# Design review: a minibinder for a Porphyromonas DUF5063 protein

The target was a DUF5063 domain-containing protein from Porphyromonas.

Target sequence: MTYVRNTKEVGEQICFLSQNSRAIRRYFINFVLQYLDHHRMNKNIYRDEIIAFVTQAVRYCALLAPDASQKWDTETITNCRKILATLYATALSLPAMATDPFASLERVVTEQDYERVKRLLEAVFAEEDMFLDTEVYDMVYSETPIGMSLSELMADLYQYLMDAMWVYREGVESLKEQAIAEIAYTFRYEWGTKLLTVLRQLHRIDANTSEGNTGYDSDEWGDEDLSELYDEA

Starting binder: MADYWMWPTKPDESGDVYVYNVFIVDSDGGAFFARVEIEESDADDDSDESIANAAKRRAADLYARETGITLEVVR

Here is the predicted structure of the unmutated complex.
């Protein structure tokens, strides 16, 4: 590294310099993307917002991959929460792609893969896996909460993301575009709310564990129990 | 032991140049992205597998320079 390199090598070198600092990482990503844009290597599927989304989607899939050796401790759960929050933010920025969002993507997550992820997460969350959906503002007055499962929601997310990311990885440009168009569509209408439900429930679990000894929890609060206010009668 | 998932996309081809986008994710919350250009002369032979392996090696080398961590890359 003693003299001027060709533009290819400069782009690759600059990509690495920012890995372990948030400020340096942001600078490096912006510089590399400006560089690639300048050299006419910029395709719709390699735009900043798509790379950001794919990065977080692949990070999530890697946590749950069959060859992952990651132990699911408190640190891993915290990392997963950060990945999912960032994934949601990047999904909001996905561009509209002029493709058929209803074309079938190749499916790679088998029933066996789905169940593997679900069983892994059932063991991780144990008694916290099952919870009641607290969307309590249903004005139709269905008073019955819906039972939900963190492991099921997260396995659903894995299936959506892994199927799309496999096509993005393996497909030619038009298939990569189709994968992004479809994942943006299913984000809006299907898994976006699943992701938010997971984040809400993981937040509740963390808040209850962190408070530990306060003597109240979200179940008591979330039941809308106003009897103490009304027992004055 | 570090958990790494090296995730190269199928290359874009322009003449004898193969452009790979490689995502590397680690267990410590880091994410790494490298765009590498591979020529057939960079590979052991002209098979698709050899060219992909050259891309993986270059991405792993770039990752090692940044992190000090050596990834094992299948040849």

All structures and changes in binding described here were computed predictions, not measurements.

## 1. D12E

D12E decreased predicted affinity relative to the starting design, which remained the reference. Binder Asp12 had rested against target Tyr46 and hydrogen-bonded to it. Glutamate keeps the charge but reaches farther, which may have spoiled that bond, although the mutant's pose was too uncertain to tell.

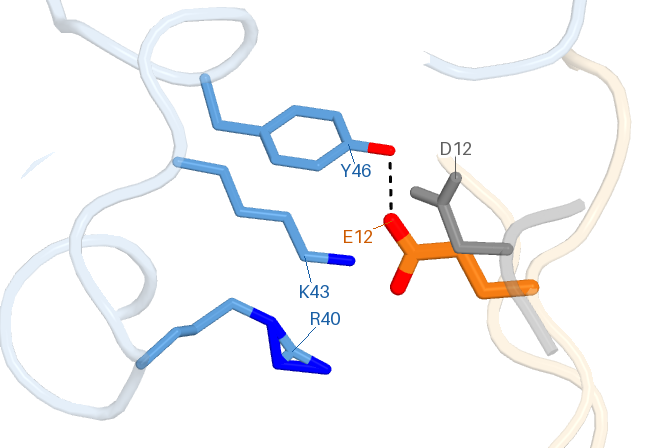
D12E near target Arg40, Lys43 and Tyr46, with the old side chain gray, the new one orange and target residues blue. Each close-up shows one of several predicted models, with close polar atoms joined by dashes; the text counts only contacts that most of the models share.

## 2. W5Y/L62I/E66Y

W5Y/L62I/E66Y came out far behind in the prediction and could not be placed reliably. Binder Trp5 had covered target Val58, Cys61 and Ala62, while binder Leu62 and Glu66 had no consistent partners. A smaller, more polar ring on that nonpolar patch was a plausible cause, but W5Y was not tested alone.

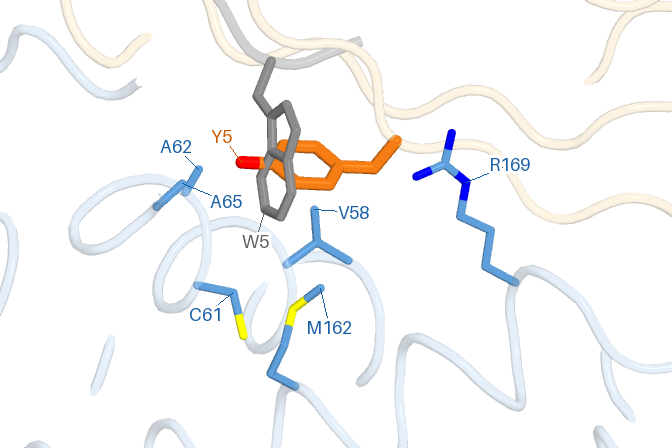
W5Y laid onto the reference pose, near target Val58, Cys61 and Ala62.

## 3. D26S/L62I/Y63F

Predicted affinity increased with D26S/L62I/Y63F, which became the reference. The binder shifted, bringing Ile62 in its helix against target Tyr35 and its Arg35 against target Tyr46, while its Asp3 lost packing with target Ser69. Binder Ser26 and Phe63 made no lasting contact. The benefit could have come from the new packing or indirectly through the binder's fold.

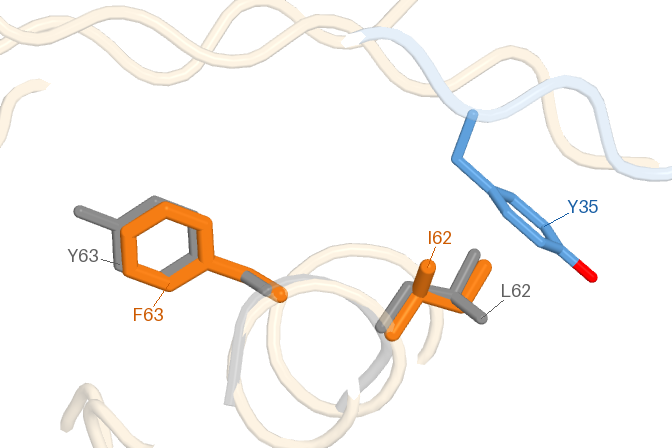
L62I and Y63F with target Tyr35, the old binder laid onto the new pose.

## 4. K10R/F23M/I69L

The predicted effect of K10R/F23M/I69L was negative, and no dependable complex emerged. Binder Lys10 had shared a backbone hydrogen bond with target Arg169, and binder Phe23 had lain across target Ile51, Val54 and Thr55. Binder Ile69 had no regular partner. Flexible methionine may have filled the ring's place poorly, though the mutations were not separated.

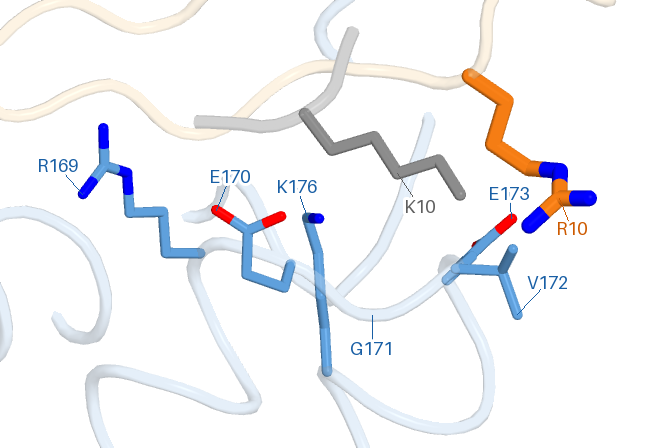
K10R laid onto the reference pose, near target Arg169, Glu170 and Gly171.

## 5. T9V

T9V sharply decreased predicted affinity. Binder Thr9 had sat against target Tyr168 and Arg169, and valine replaced its hydroxyl with a methyl group. The hydroxyl may have mattered in this particular reference, but the mutant's placement was uncertain and the contacts did not explain so large a loss.

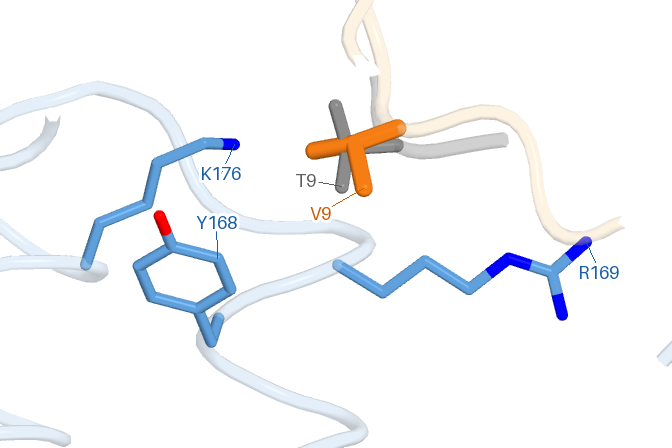
T9V laid onto the reference pose, beside target Tyr168, Arg169 and Lys176.

## 6. R35V/E66Y/I69L

R35V/E66Y/I69L fell behind the reference in the prediction. Binder Arg35 had formed a backbone hydrogen bond with target Tyr35 and leaned on target Arg40 and Tyr46. In the shifted pose, valine only grazed target Tyr35 and Leu36. Binder Tyr66 met target Tyr27 and Phe31, and binder Leu69 brushed target Leu17, but these additions apparently did not compensate.

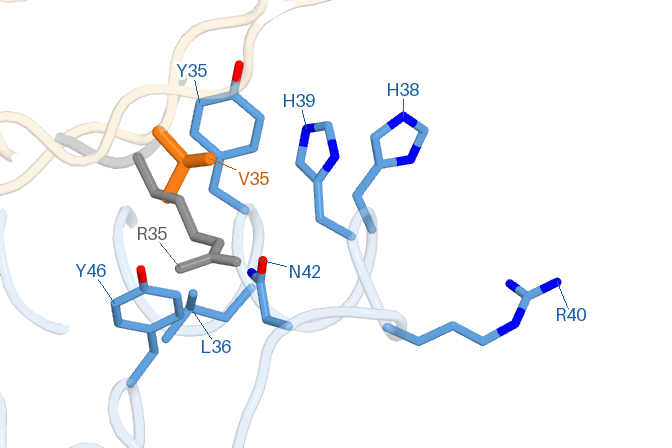
R35V among target Tyr35, Leu36, Arg40 and Tyr46.

## 7. R35K

R35K lowered predicted affinity. The binder moved, and its Lys35 lay against target Leu36 without arginine's former contacts, its positive charge close to target Arg40. Keeping the charge was therefore not enough, suggesting that arginine's reach and flat guanidinium group suited this site.

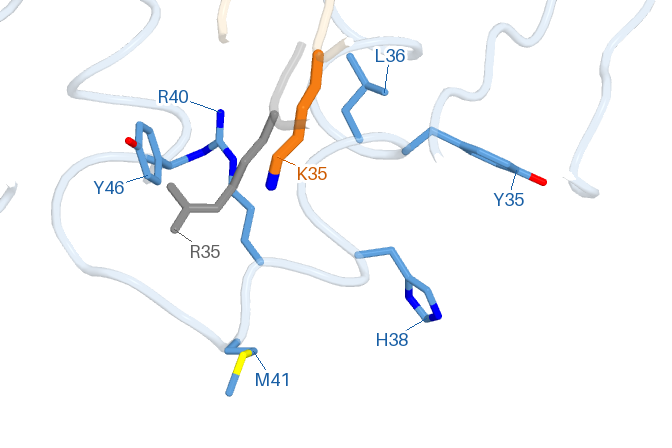
R35K near target Leu36, Arg40 and Tyr46.

## 8. F33G

F33G had a strongly negative predicted effect and left the pose unresolved. Binder Phe33 had contacted target Gln34, Leu36 and Ile51, with backbone hydrogen bonds to target Leu33 and Tyr35. Glycine removed the ring and, being flexible, probably also loosened the strand that presented those bonds.

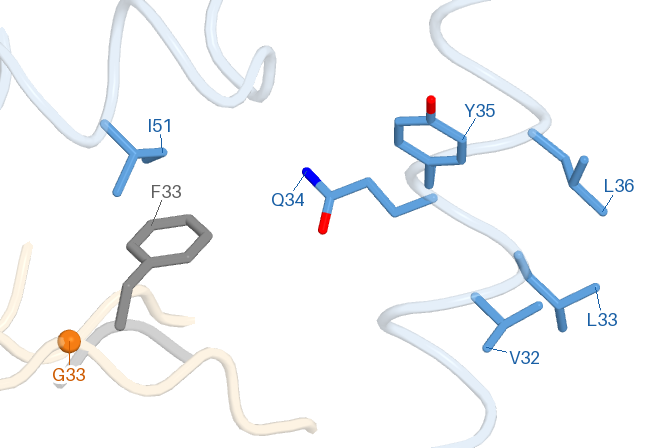
F33G beside target Leu33, Gln34, Tyr35, Leu36 and Ile51.

## 9. K10R/N21E/V73I

K10R/N21E/V73I left predicted affinity about unchanged and was not carried forward. Binder Arg10 kept the backbone bond to target Arg169 and the contact with Glu170, adding Gly171. Binder Glu21 stayed against target Tyr46 and gained a hydrogen bond to Tyr168. As the pose moved, binder Ile73 skimmed target Glu12 and binder Ile69 met target Phe16. The extra contacts brought no evident advantage.

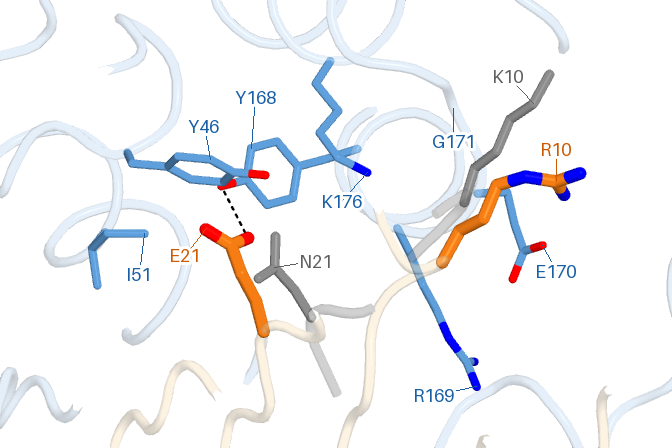
K10R and N21E with target Tyr46, Tyr168, Arg169, Glu170 and Gly171.

## 10. A2Y/V25Q

With A2Y/V25Q, predicted affinity dropped steeply and no trustworthy pose remained. Binder Ala2 had no stable contact, whereas binder Val25 had nestled against target Val58 and Arg59. Longer, polar glutamine may have fitted that site badly, though the new tyrosine could also have contributed.

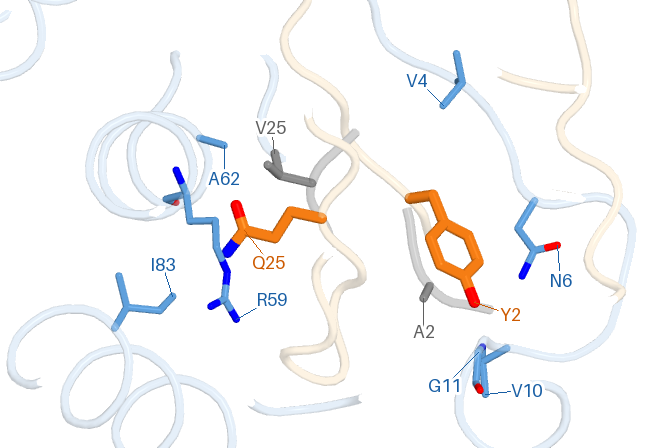
A2Y/V25Q laid onto the reference pose, with target residues including Val4, Arg59 and Ala62.

## 11. D12R

D12R finished far behind the reference in the prediction, with no reliable placement. Binder Asp12 had hydrogen-bonded to target Tyr46, and arginine both lengthened the side chain and reversed its charge. Together with D12E, this suggested a preference for a short acidic residue.

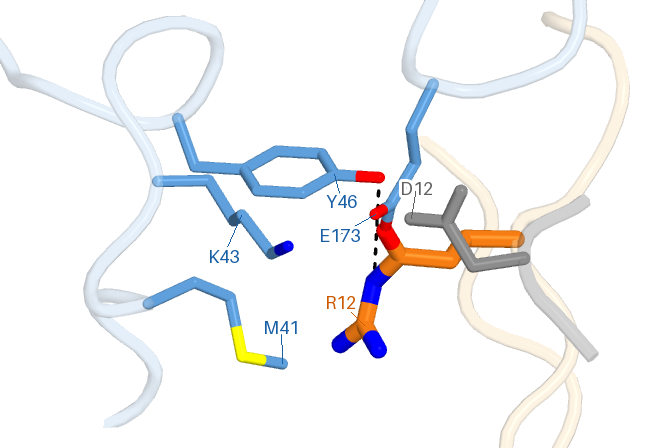
D12R near target Met41, Lys43, Tyr46 and Glu173.

## 12. P11I/I62L

P11I/I62L greatly increased predicted affinity and became the reference. Binder Pro11 had lacked a steady partner, but Ile11 settled against target Tyr46. Restoring binder Leu62 gave up the contact with target Tyr35.

In the new pose, binder Trp5 reached target Ala65, and both Trp5 and Trp7 reached target Met162. Binder Pro8 and Lys10 lost their backbone bonds to target Arg169. Isoleucine offers nonpolar bulk and suits a strand better than proline, so it may have reseated the first strand, but neither mutation was isolated.

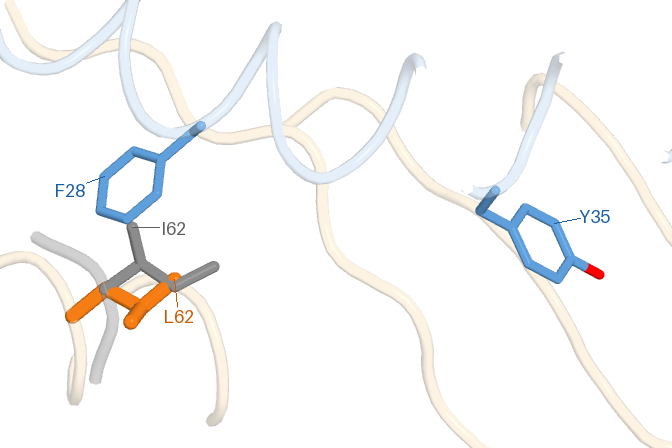
I62L with target Phe28 and Tyr35.

## 13. W5E/F23Y

For W5E/F23Y, the predicted effect was negative. Binder Trp5 had spanned target Val58, Cys61, Ala62, Ala65 and Met162, whereas glutamate only just reached the alanines. Binder Tyr23 retained target Val54 and Thr55 but lost Ile51. Both mutations added polarity against largely nonpolar surface, and either could have been responsible.

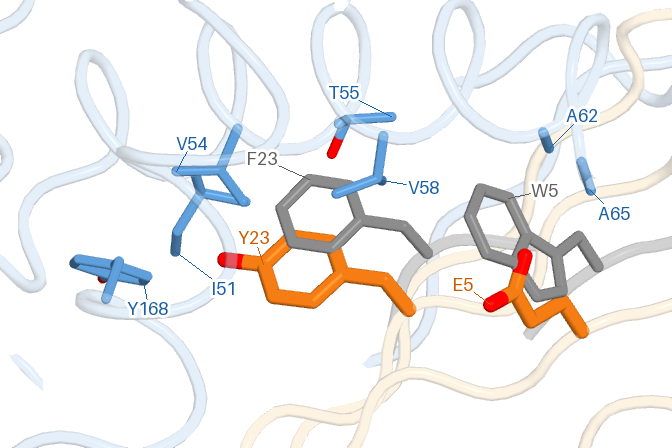
W5E/F23Y with target Ile51, Val54, Thr55, Ala62 and Ala65.

## 14. T9V

On the current reference, T9V came out ahead in the prediction and was carried forward. Binder Thr9 had hydrogen-bonded to target Lys176 and the backbones of Tyr168 and Arg169, and valine instead packed against these residues. Binder Lys10 lost its backbone bond to target Lys176, but binder Trp7 gained a bond to the backbone of target Met165, and binder Phe32 met target Phe16.

The same mutation had been strongly unfavorable in mutant 5. Only P11I/I62L separated the two backgrounds, so the reseated first strand may have been what accommodated valine.

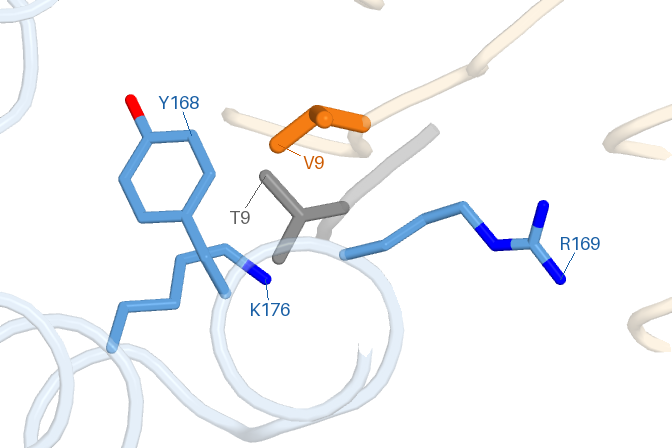
T9V beside target Tyr168, Arg169 and Lys176.

## 15. V25L/A31Q

V25L/A31Q caused a large decrease in predicted affinity. Binder Leu25 still touched target Val58 and Arg59. Binder Gln31 kept alanine's contact with Arg59, reached target Thr55 and hydrogen-bonded to Gln56 and Arg59. However, the binder shifted: its Trp5 left target Met162, its Trp7 lost the bond to target Met165, and its Val9 left target Lys176. The added bulk may have levered the first strand out of position.

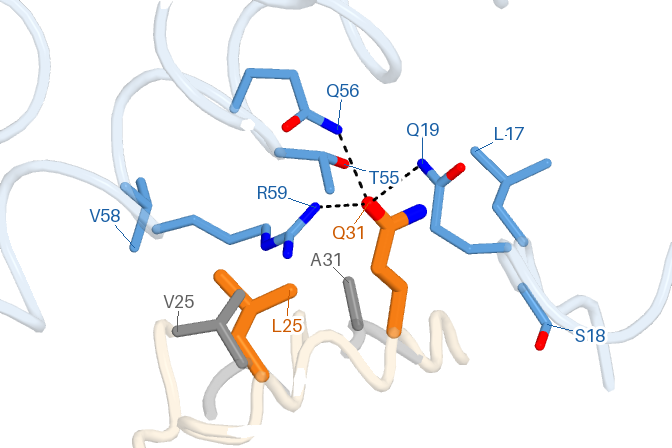
V25L/A31Q near target Thr55, Gln56, Val58 and Arg59.

## 16. M6E/R58Y

M6E/R58Y was roughly neutral in the prediction, so the reference stood. Binder position 6 only skirted target Arg169, whether methionine or glutamate. Binder Tyr58 made a hydrogen bond to target Glu12 where arginine had no steady partner, perhaps offset by binder Phe32 parting from target Phe16.

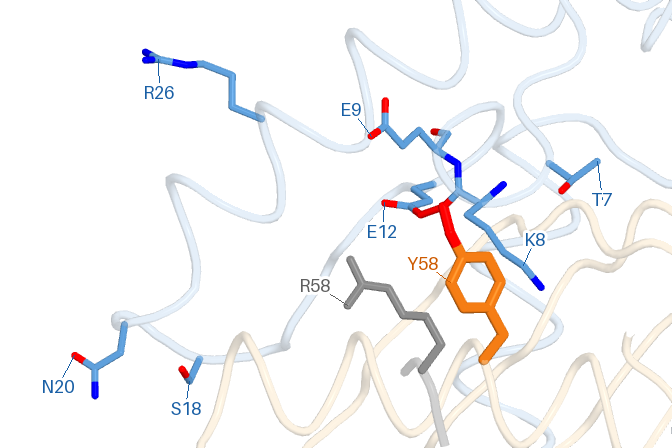
R58Y near target Lys8, Glu9 and Glu12.

## 17. I11Q/E37W/L62F

Predicted affinity decreased with I11Q/E37W/L62F. Binder Ile11 had contacted target Met41 and Tyr46, but glutamine kept only Tyr46, and binder Trp7 lost its bond to target Met165. Binder Trp37 found new partners in target Tyr3, Tyr35 and His39, while binder Phe62 found none. Poorer nonpolar packing at position 11 may have outweighed those additions, though I11Q was not tested alone.

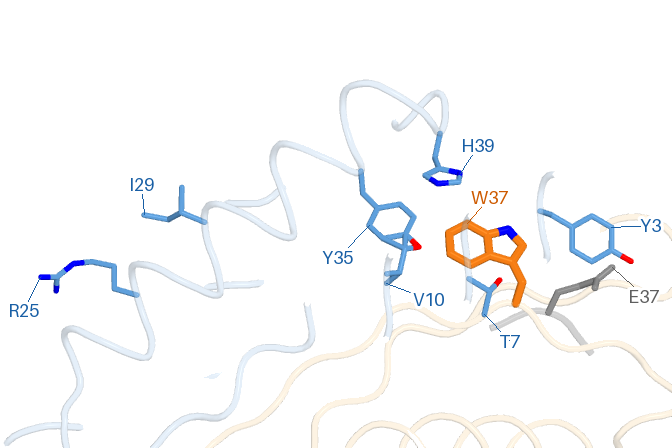
E37W among target Tyr3, Tyr35 and His39.

## 18. E39W

E39W came out about level with the reference in the prediction and was not kept. Binder Glu39 had made no persistent contact. Tryptophan reached target Tyr3, but the pose shifted and binder Pro8 slipped off target Arg169, apparently an even exchange.

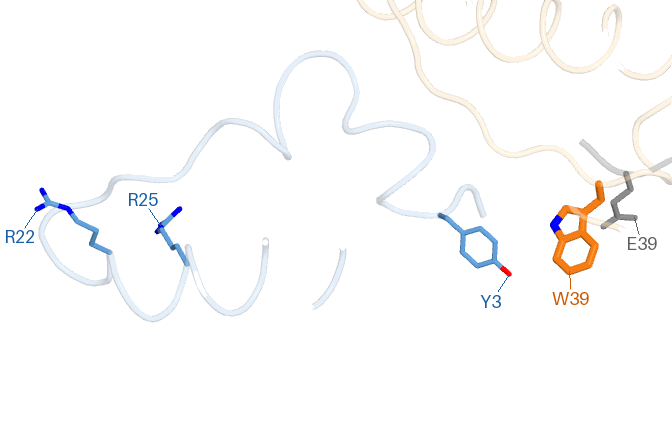
E39W with target Tyr3, Arg22 and Arg25.

## The overall best design

Mutant 14 ranked highest, differing from the start by T9V/P11I/D26S/Y63F. It came out far ahead of the starting design in the prediction, and its interface was modelled with confidence.

Final binder: MADYWMWPVKIDESGDVYVYNVFIVSSDGGAFFARVEIEESDADDDSDESIANAAKRRAADLFARETGITLEVVR

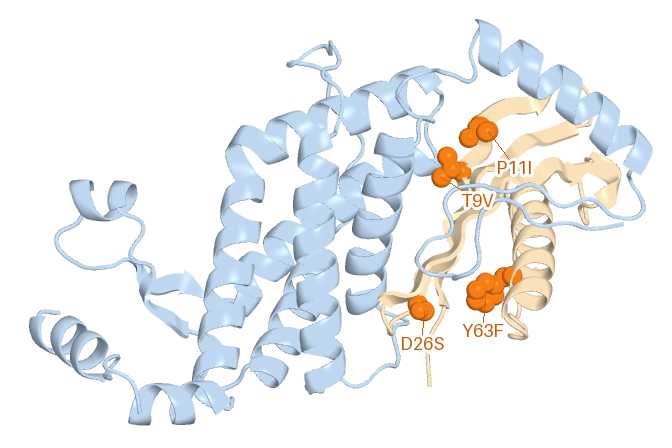
The final complex, with the target pale blue, the binder pale orange and side chains that differ from the start as orange spheres.

## What the target wanted from a binder

The predictions favored a largely nonpolar strand face laid against the target's helices. Binder Trp5 covered the patch around target Val58, Ala62 and Met162, while binder Trp7 lay against target Val58, Met162, Met165, Trp166 and Arg169. Binder Phe23 and Phe33 both met target Ile51. Every mutant that replaced Trp5, Phe23 or Phe33 fell behind, although only F33G was tested alone.

Around these rings, the predictions favored isoleucine at binder position 11, against target Met41 and Tyr46, and valine at position 9, but only once P11I/I62L was present. Compact Val25 and Ala31 suited the surface around target Arg59. Binder Asp12 and Arg35 outperformed their replacements in earlier references, though neither was among the final contacts.

The predictions argued against polar replacements on the nonpolar face, extra bulk at binder positions 25 and 31, and glycine at 33. Mutants that added aromatic contacts at binder positions 37, 39, 58 or 66 brought no net gain, so keeping the central residues seated appeared to matter more than widening the interface.